The binder covers a mostly helical face of the PdcA protein, where two helices are joined by a short loop and a further helix lies alongside. Charged side chains ring the patch, with methionine, valine, leucine and tyrosine among them. The binder is an antibody Fv. None of these designs has been made or tested, so every structure and every effect on binding is a prediction.

Target: MARKYNKLSREALKMLLDGVSRREVKQYLIGKQIGARTAIAVLCRQEMVVLKQRMLGSRQSASSI

Starting heavy and light chains: VH: QVQLVQSGAEVKKPGSSVKVSCKASGGSISENRLSWVRQAPGQGLEWMGWIIADLGLINYAQKFQGRVIITADESSNTAYMELNSLKSEDTAVYYCAKKLVSIVPTSSGIGTKIPFIWGQGTMVTVSS VL: DIVLTQTPLSLPVSLGDQASISCRSSQSLYNELTGNQLHWYLQKPGQSPKLLIYKASNRASGVPDRFSGSGSGTDFTLKISRVEAEDLGVYFCSQDGRLSTVTFGAGTKLELK

Backbone model:
């Protein structure tokens, strides 16, 4: 169970970083039979990872130039 | 199939502003990243910024920070780029471009296919 | 900012020649989850850019197999095995995986001798 969620989280993060829409990522996760609430939680958690990475990148870009 | 149709050519005076539209059909303007890119005559491509409206994310190129405003209107399925305080060097063709990403299965898990779709371009001429 | 340096800036060829275009990034474009977010476009006169290669080596839909992309990290190459007249134009590399920005190379004009 923990390995399945870790794998799905990595796949969701990869898809978001590639630019897959949140709707498609959600549909993919729902299709993995983890329940809609869990699918949304995984999606939202990975969206926060993406936002954090972009915040760090923006700080680095702004400070260096 | 997703298509991007941009507003028509504009002639502007220095100091004014321009607002270019980019209407999507066959897909949502709010899903996936939409970028604005310009090309001055005989020059290369210059990124201005992008929006991912579904995620509430906007990022501007440093050169245009403070002069460009990128927005999206979901109800009209249209994105906009507004460039203020125009100068003659802002004369260019302005493009919207959308990064469409779809999921494809692979033997080892999940892959992606990434078509980029470009609008036809909008010529903006800034002259006295 | 990430700088993409294309070489050559002008590439004169005869039809049927092999062509090779280089794109070098000031920083690595590799990400363990997404791979290399480096893309190649062709722009013909009076037209919008059209995608040829995404993520360094994947051909876009409808792109002939005479186009191939290779490289990883900082050094990338686009090859055309046999140039045809429809291949003439300006080739751009682009990155969209680093620093939340999009960067373009200056372009390589593929033209007849």
């Amino acid at each position: 169970m923990a390995r399945k969620y870790n794998k799905l989280s990595r796949e969701a993060l990869k898809m978001l970083l590639d630019g897959v829409s949140r709707r498609e990522v959600k549909q993919y996760l729902i299709g993995k039979q983890i329940g809609a609430r869990t699918a949304i939680a995984v999606l939202c958690r990975q969206e926060m990872v993406v936002l954090k990475q972009r915040m760090l990148g923006s700080r680095q870009s702004a400070s260096s130039i | 199939q997703v298509q991007l149709v941009q507003s028509g050519a504009e002639v502007k005076k220095p100091g004014s502003s321009v607002k270019v539209s980019c209407k999507a059909s066959g897909g949502s303007i709010s899903e996936n990243r939409l970028s604005w890119v310009r090309q001055a005559p005989g020059q290369g491509l210059e990124w201005m910024g992008w929006i991912i409206a579904d995620l509430g994310l906007i990022n501007y190129a440093q050169k245009f920070q403070g002069r460009v405003i990128i927005t999206a209107d979901e109800s009209s399925n249209t994105a906009y780029m507004e460039l203020n305080s125009l100068k003659s060097e802002d004369t260019a063709v302005y493009y919207c471009a959308k990064k469409l990403v779809s999921i494809v299965p692979t033997s080892s898990g999940i892959g992606t296919k990434i078509p980029f779709i470009w609008g036809q371009g909008t010529m903006v001429t800034v002259s006295s | 900012d990430i700088v993409l340096t294309q070489t050559p800036l002008s590439l004169p060829v005869s039809l049927g020649d092999q062509a090779s275009i280089s794109c070098r990034s000031s920083q690595s474009l590799y990400n363990e989850l997404t791979g290399n977010q480096l893309h190649w476009y062709l722009q013909k006169p009076g037209q919008s850019p059209k995608l040829l290669i995404y993520k360094a080596s994947n051909r876009a839909s409808g792109v002939p197999d005479r186009f191939s992309g290779s490289g990883s990290g900082t050094d990338f190459t686009l090859k055309i095995s046999r140039v045809e007249a429809e291949d003439l134009g300006v080739y751009f590399c682009s990155q969209d995986g680093r620093l939340s920005t999009v960067t373009f190379g200056a372009g390589t004009k593929l033209e007849l001798k």

Numbering runs sequentially along each chain rather than following an antibody scheme.

At the start, the heavy-chain CDR-H3 lays V101, I103 and I110 across the target's M15, V20 and Y28. The target's D18 is surrounded by heavy-chain K99 and T112 and light-chain Q37 and K55. Toward the edges, heavy-chain E31 pairs with the target's R23, and light-chain L33 rests on the target's L13 and K14.

The first candidate changes heavy-chain T to D at position 112, along with light-chain L to D at position 33, T to R at position 34 and K to P at position 55. The modelled interaction gets weaker. No reliable pose emerges, so only the old contacts can guide us. Heavy-chain T112 and light-chain T34 and K55 all touch the target's D18. Removing a positive partner while bringing another acid close plausibly hurts, though the four mutations cannot be separated.

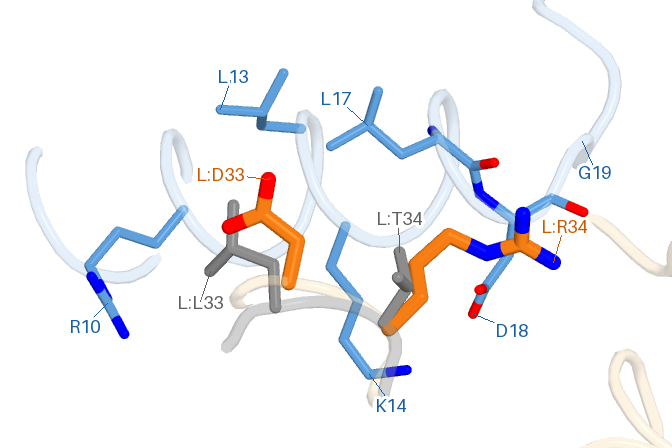
Light-chain L to D at position 33 and T to R at position 34 are overlaid on the earlier pose near the target's L13, K14, L17 and D18, with old side chains gray, new ones orange and target residues blue. These views use one predicted model apiece and draw its polar contacts as dashes; only those that persist from model to model count as bonds in the text.

The next candidate changes R to Q at position 98, in the light-chain CDR-L3. This strengthens the modelled interaction. The arginine has no steady contact, whereas the glutamine settles against the target's L16, L17 and G19; a shorter, neutral side chain probably suits this uncharged spot. Light-chain L99 also gains the target's V50 and R54, while heavy-chain L57 loosens from R54 and heavy-chain K99 loses its bond to the D18 backbone. This becomes the best design so far.

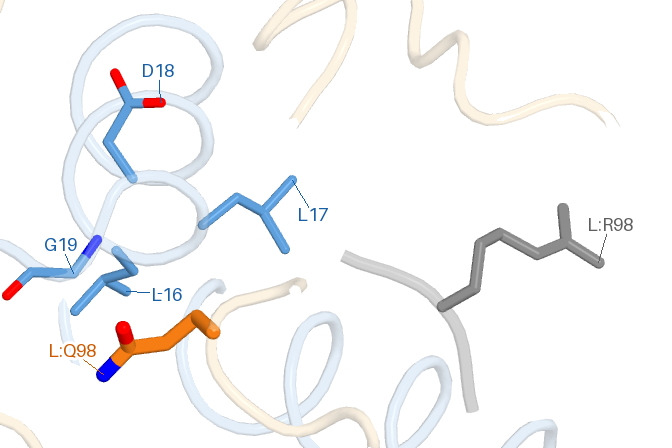
Light-chain R to Q at position 98 is shown in the new pose beside the target's L16, L17 and G19.

With heavy-chain E to Q at position 31 and I to L at position 110, the modelled interaction becomes much weaker. The complex cannot be placed with confidence. Both mutations look mild, but glutamine cannot keep the salt bridge to the target's R23, and leucine branches differently from the isoleucine that fits against M15 and Y28. Either could be responsible.

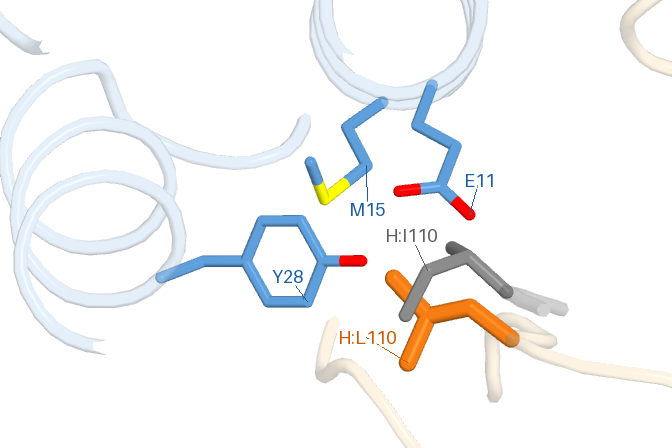
Heavy-chain I to L at position 110 appears with the target's E11, M15 and Y28.

Another candidate combines heavy-chain L to D at position 57, V to Y at position 101 and I to E at position 110 with light-chain K to N at position 55. The modelled interaction weakens sharply, and the pose is uncertain. Position 57 has little contact to lose. The other mutations put a bulky ring against the target's D18–V20 stretch, bring a charge to M15 and Y28, and remove a salt bridge to D18, each a plausible cost.

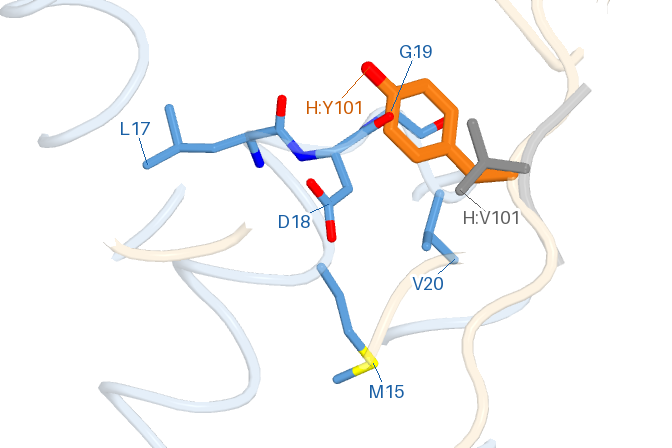
Heavy-chain V to Y at position 101 is overlaid on the earlier pose by the target's D18, G19 and V20.

Four heavy-chain mutations come next: E to Q at position 31, V to S at position 101, S to E at position 108 and I to T at position 110. The result is a far weaker modelled interaction, with no dependable pose. Position 108 has no regular partner to begin with. More likely the trouble lies in making two hydrophobic contact residues polar while giving up the charge that faces the target's R23.

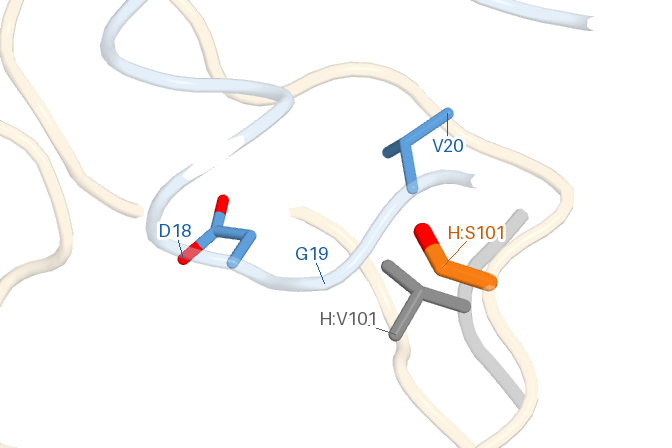
Heavy-chain V to S at position 101 is set on the earlier pose against the target's D18, G19 and V20.

Heavy-chain V to S at position 101 and G to K at position 109 are then joined by light-chain L to F at position 33 and L to E at position 99. The modelled interaction weakens. The binder sits differently: its new serine bonds to the target's E24 instead of covering D18–V20, and its phenylalanine meets E11 instead of R10, L13, K14 and L17. The glutamate loses the leucine's hold on V50 and R54, and the lysine finds no partner. The new contacts seem a poor trade for the lost packing.

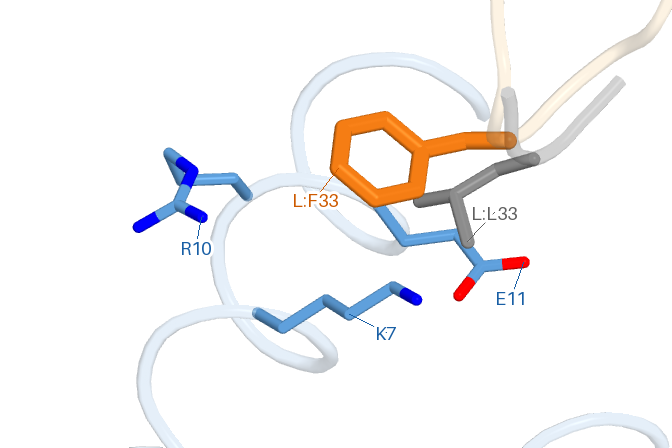
Light-chain L to F at position 33 is drawn in the new pose with the target's K7, R10 and E11.

Changing heavy-chain I to T at position 103 and light-chain L to P at position 99 makes the modelled interaction much weaker. No trustworthy pose remains. Threonine offers less nonpolar surface to the target's M15 and V20, while proline constrains the binder's loop and replaces the leucine resting on the target's V50 and R54. Two separate packing sites may suffer at once.

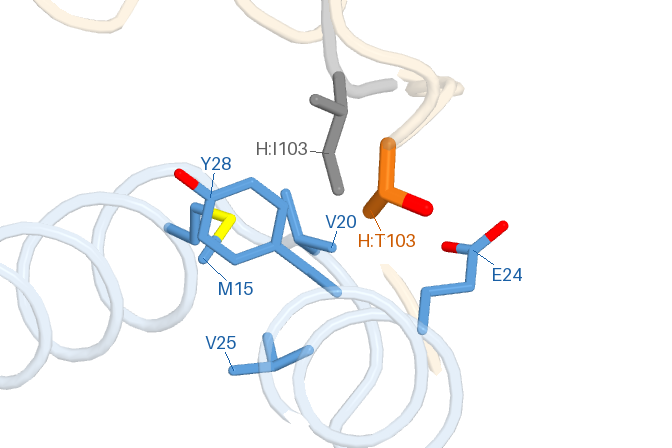
Heavy-chain I to T at position 103 faces the target's M15, V20, E24 and Y28.

The following candidate has light-chain L to Y at position 33 and K to T at position 55. The modelled interaction is greatly weakened, and the binder's placement is unresolved. Tyrosine asks for more room along the target's R10–L17 helix. Threonine removes an awkward positive charge near the target's K14, but also the salt bridge to D18.

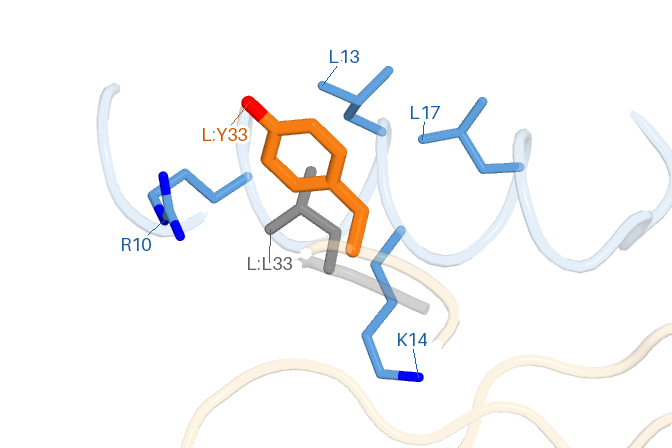
Light-chain L to Y at position 33 is superimposed on the earlier pose beside the target's R10, L13, K14 and L17.

Light-chain L to Y at position 33 is now paired with heavy-chain L to R at position 57. The modelled interaction stays about the same, and neither is kept. The tyrosine retains the target's L13, K14 and L17, although light-chain E32 loses its salt bridge to R10, and the new arginine sits near the like charge of the target's R54. Since tyrosine can be accommodated here, suspicion for the previous result falls on losing light-chain K55.

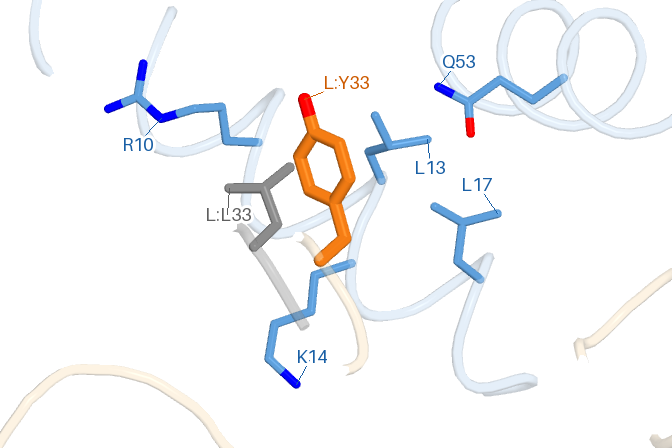
Light-chain L to Y at position 33 lies along the target's L13, K14 and L17.

Heavy-chain D to E at position 54 and T to R at position 112 together give a stronger modelled interaction. The aspartate only grazes the target's R22, but the longer glutamate lies against it, with hydrogen bonds involving both residues' backbones. The arginine turns a hydrogen bond to the target's D18 into a salt bridge. Heavy-chain N59 also reaches the target's R54, and light-chain K55 no longer crowds K14. Either mutation could contribute, and both enter the best design so far.

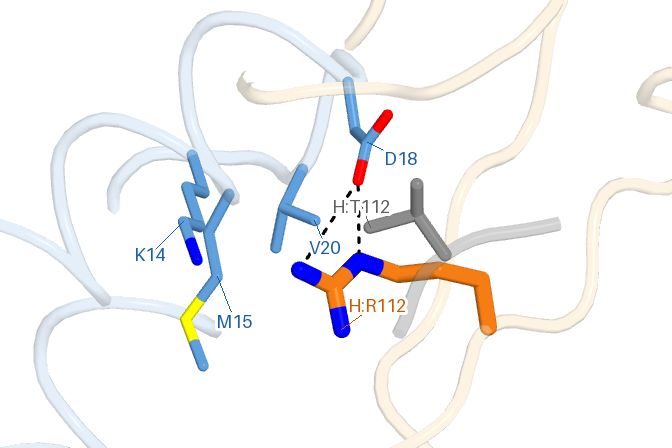
Heavy-chain T to R at position 112 is shown among the target's K14, M15, D18 and V20.

On its own, heavy-chain E to P at position 31 weakens the modelled interaction. Proline merely brushes the target's S21 and cannot pair with R23. Heavy-chain E54 also loses a backbone bond to the target's R22, and heavy-chain N59 leaves R54. Together with the earlier glutamine candidates, this suggests that the negative charge matters, though proline may also distort the loop.

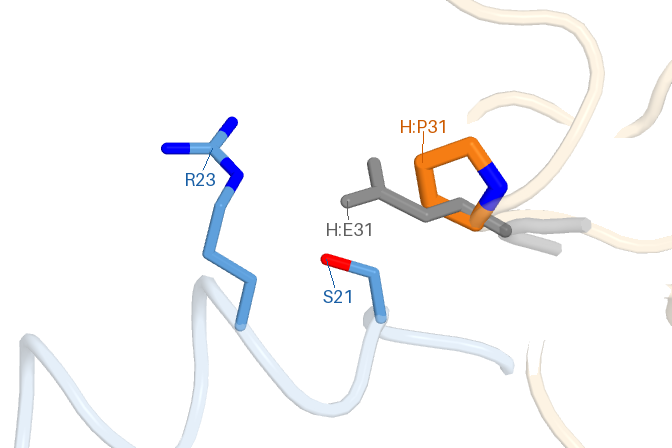
Heavy-chain E to P at position 31 sits beside the target's S21 and R23.

The next candidate carries heavy-chain S to T at position 102, R to T at position 112 and P to I at position 115, plus light-chain L to I at position 99. The modelled interaction gets stronger, and all four are carried forward. Light-chain I99 spans the target's V50, Q53 and R54, where leucine now reaches only V50. Heavy-chain T102 leans on the target's E24 in place of serine's hydrogen bond, and heavy-chain I115 has no steady contact. Among smaller shifts, heavy-chain L57 regains the target's R54 and light-chain L33 leaves L17. Better packing may explain the gain. Position 112 returns to a hydrogen bond with the target's D18, so its salt bridge appears dispensable.

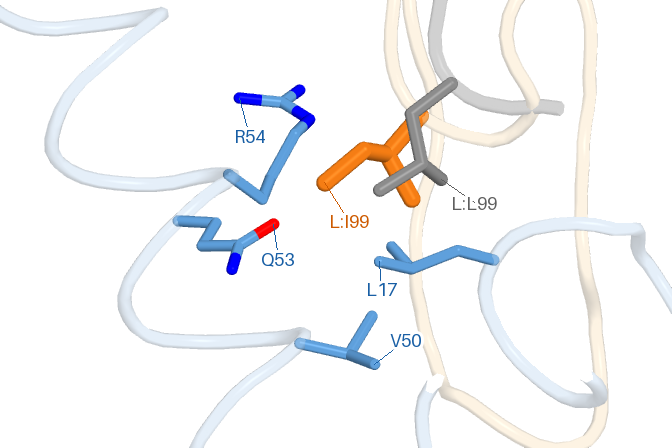
Light-chain L to I at position 99 is seen with the target's V50, Q53 and R54.

Heavy-chain T to D at position 102 and T to N at position 112 leave the modelled interaction far weaker. The pose shifts: the aspartate has no steady partner, and the asparagine leaves the target's D18 and only skims L17. Heavy-chain I103 loses its grip on the target's E24, and heavy-chain E54 a backbone bond to R22. Repulsion between the new aspartate and the target's E24 is one possible cause.

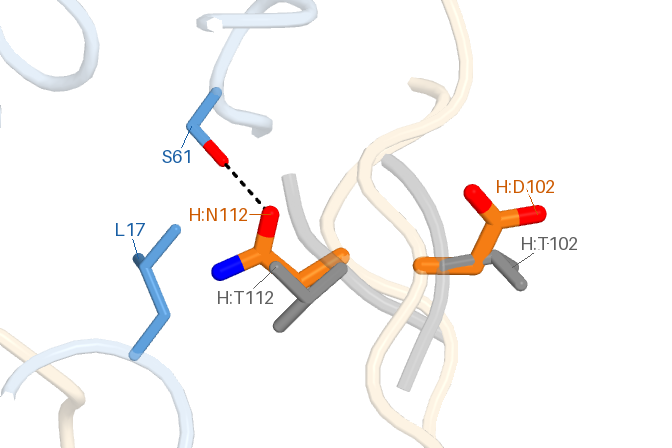
Heavy-chain T to D at position 102 and T to N at position 112 are displayed in the new pose with the target's L17 and S61.

A single heavy-chain mutation, E to Q at position 54, makes the modelled interaction much weaker. Glutamine scarcely reaches the target's R22. Further away, heavy-chain I103 loses its backbone bond to the target's E24, and light-chain E32 its salt bridge to R10. Aspartate has the charge and glutamine the length, but only glutamate engages R22 closely, so this site probably wants both.

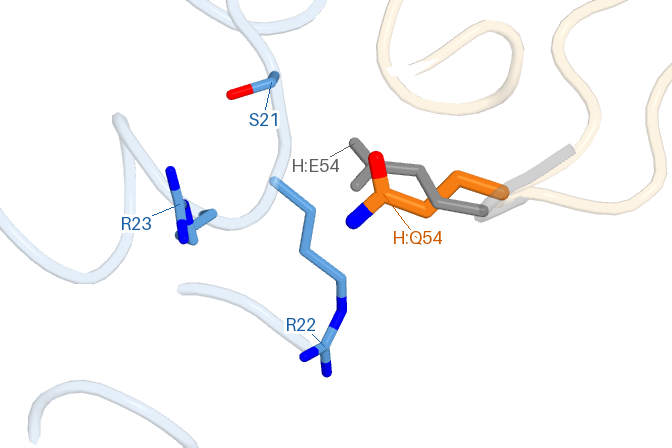
Heavy-chain E to Q at position 54 is shown near the target's S21, R22 and R23.

After heavy-chain I to T at position 114, the modelled interaction is essentially unchanged. Neither side chain makes lasting contact with the target, which likely explains the indifference. The isoleucine stays.

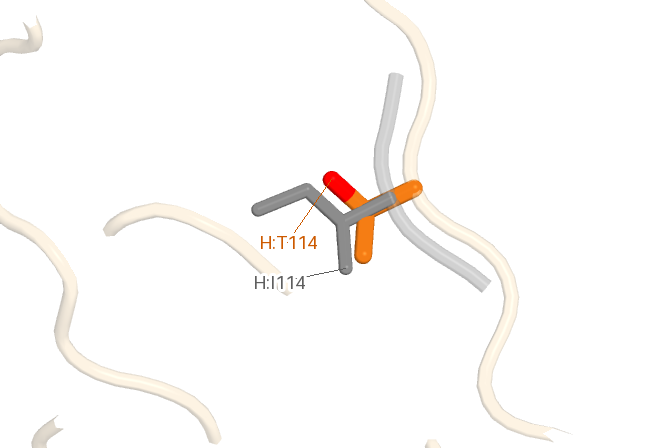
Heavy-chain I to T at position 114 is shown with no target residue close enough to draw.

Combining heavy-chain N to H at position 32 with I to V at position 110 makes little difference to the modelled interaction. Histidine exchanges a hydrogen bond to the target's G19 backbone for contact with S21. Valine loses the target's M15 but keeps E11 and Y28, perhaps because it preserves isoleucine's nonpolar, branched shape. Neither is adopted.

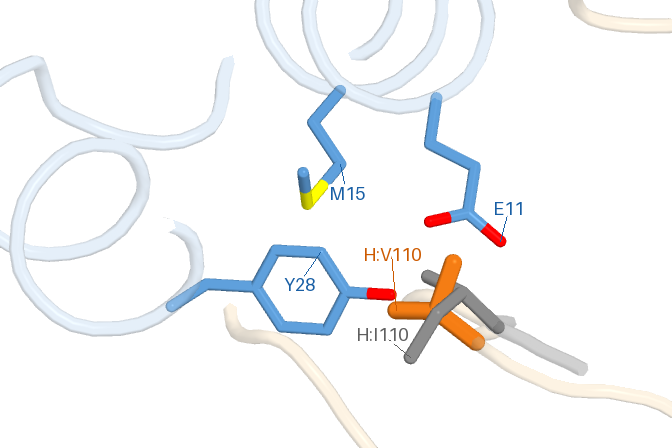
Heavy-chain I to V at position 110 is drawn against the target's E11, M15 and Y28.

Heavy-chain T to Y at position 112 leaves the modelled interaction roughly level. The tyrosine hydrogen-bonds to the target's K14 and D18 and covers M15 and V20. However, heavy-chain V101 and light-chain Q37 lose contact with D18, and light-chain E32 loses its bridge to R10. The gains and losses seem to cancel, and threonine is retained.

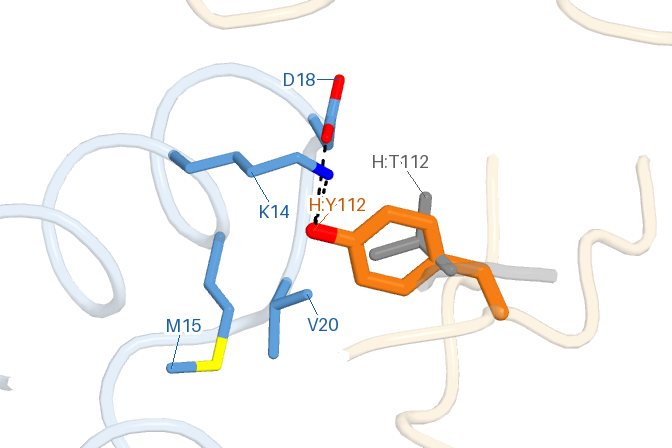
Heavy-chain T to Y at position 112 appears among the target's K14, M15, D18 and V20.

With heavy-chain N to R at position 32, the modelled interaction weakens greatly. Arginine touches the target's S21 and pairs with E24, but comes close to the positive R23 and gives up the bond to G19. Heavy-chain E54 and I103 lose backbone bonds, and heavy-chain L57 slips off the target's R54. Histidine also lacks the G19 bond and was tolerated, so arginine's length and charge are the likelier problem.

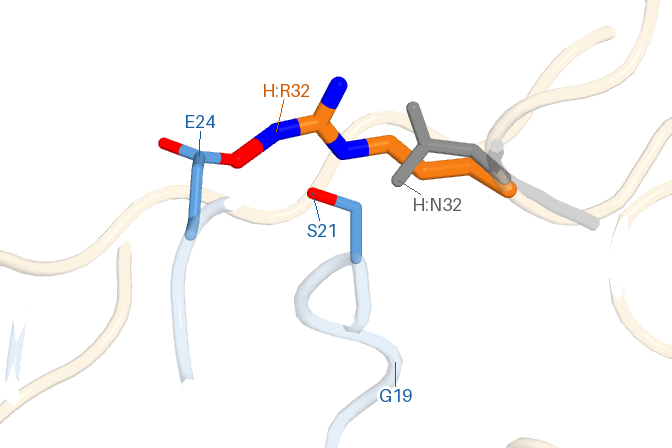
Heavy-chain N to R at position 32 is shown by the target's G19, S21 and E24.

The best design overall carries heavy-chain E54, T102 and I115 and light-chain Q98 and I99. Its modelled interaction is much stronger than that of the starting design, with moderate confidence in the predicted interface.

Final heavy and light chains: VH: QVQLVQSGAEVKKPGSSVKVSCKASGGSISENRLSWVRQAPGQGLEWMGWIIAELGLINYAQKFQGRVIITADESSNTAYMELNSLKSEDTAVYYCAKKLVTIVPTSSGIGTKIIFIWGQGTMVTVSS VL: DIVLTQTPLSLPVSLGDQASISCRSSQSLYNELTGNQLHWYLQKPGQSPKLLIYKASNRASGVPDRFSGSGSGTDFTLKISRVEAEDLGVYFCSQDGQISTVTFGAGTKLELK

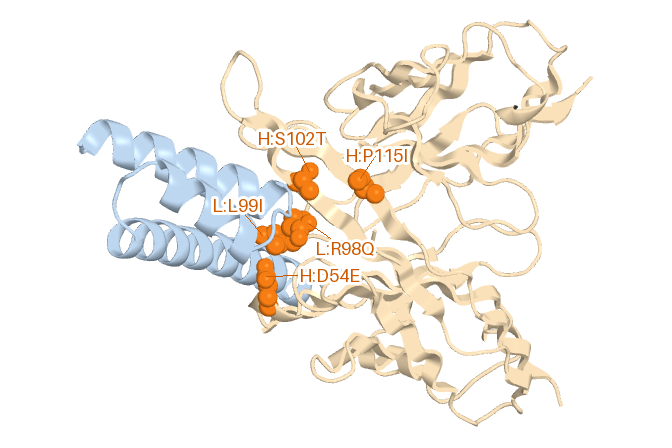
The whole final complex has the target in pale blue and the binder in pale orange, with side chains that differ from the start as orange spheres.

For this target, the predictions favor a nonpolar centre with carefully placed polar partners around it. Branched hydrophobic residues at heavy-chain positions 101, 103 and 110 cover the target's M15, V20 and Y28. Light-chain Q98 suits the target's L17 and G19, and light-chain I99 the helix bearing V50 and R54. Glutamates at heavy-chain positions 31 and 54 meet the target's R23 and R22. The target's D18 is best served by keeping light-chain K55, with a hydrogen-bond donor at heavy-chain position 112, where threonine suffices and arginine or tyrosine also fits.

The predictions argue against removing either heavy-chain glutamate's charge or placing arginine at heavy-chain position 32. Less certainly, because those mutations came in groups, they also disfavor polar replacements in the hydrophobic centre and new acids beside the target's D18 or E24. A new contact is worth having only if the neighbouring ones survive it.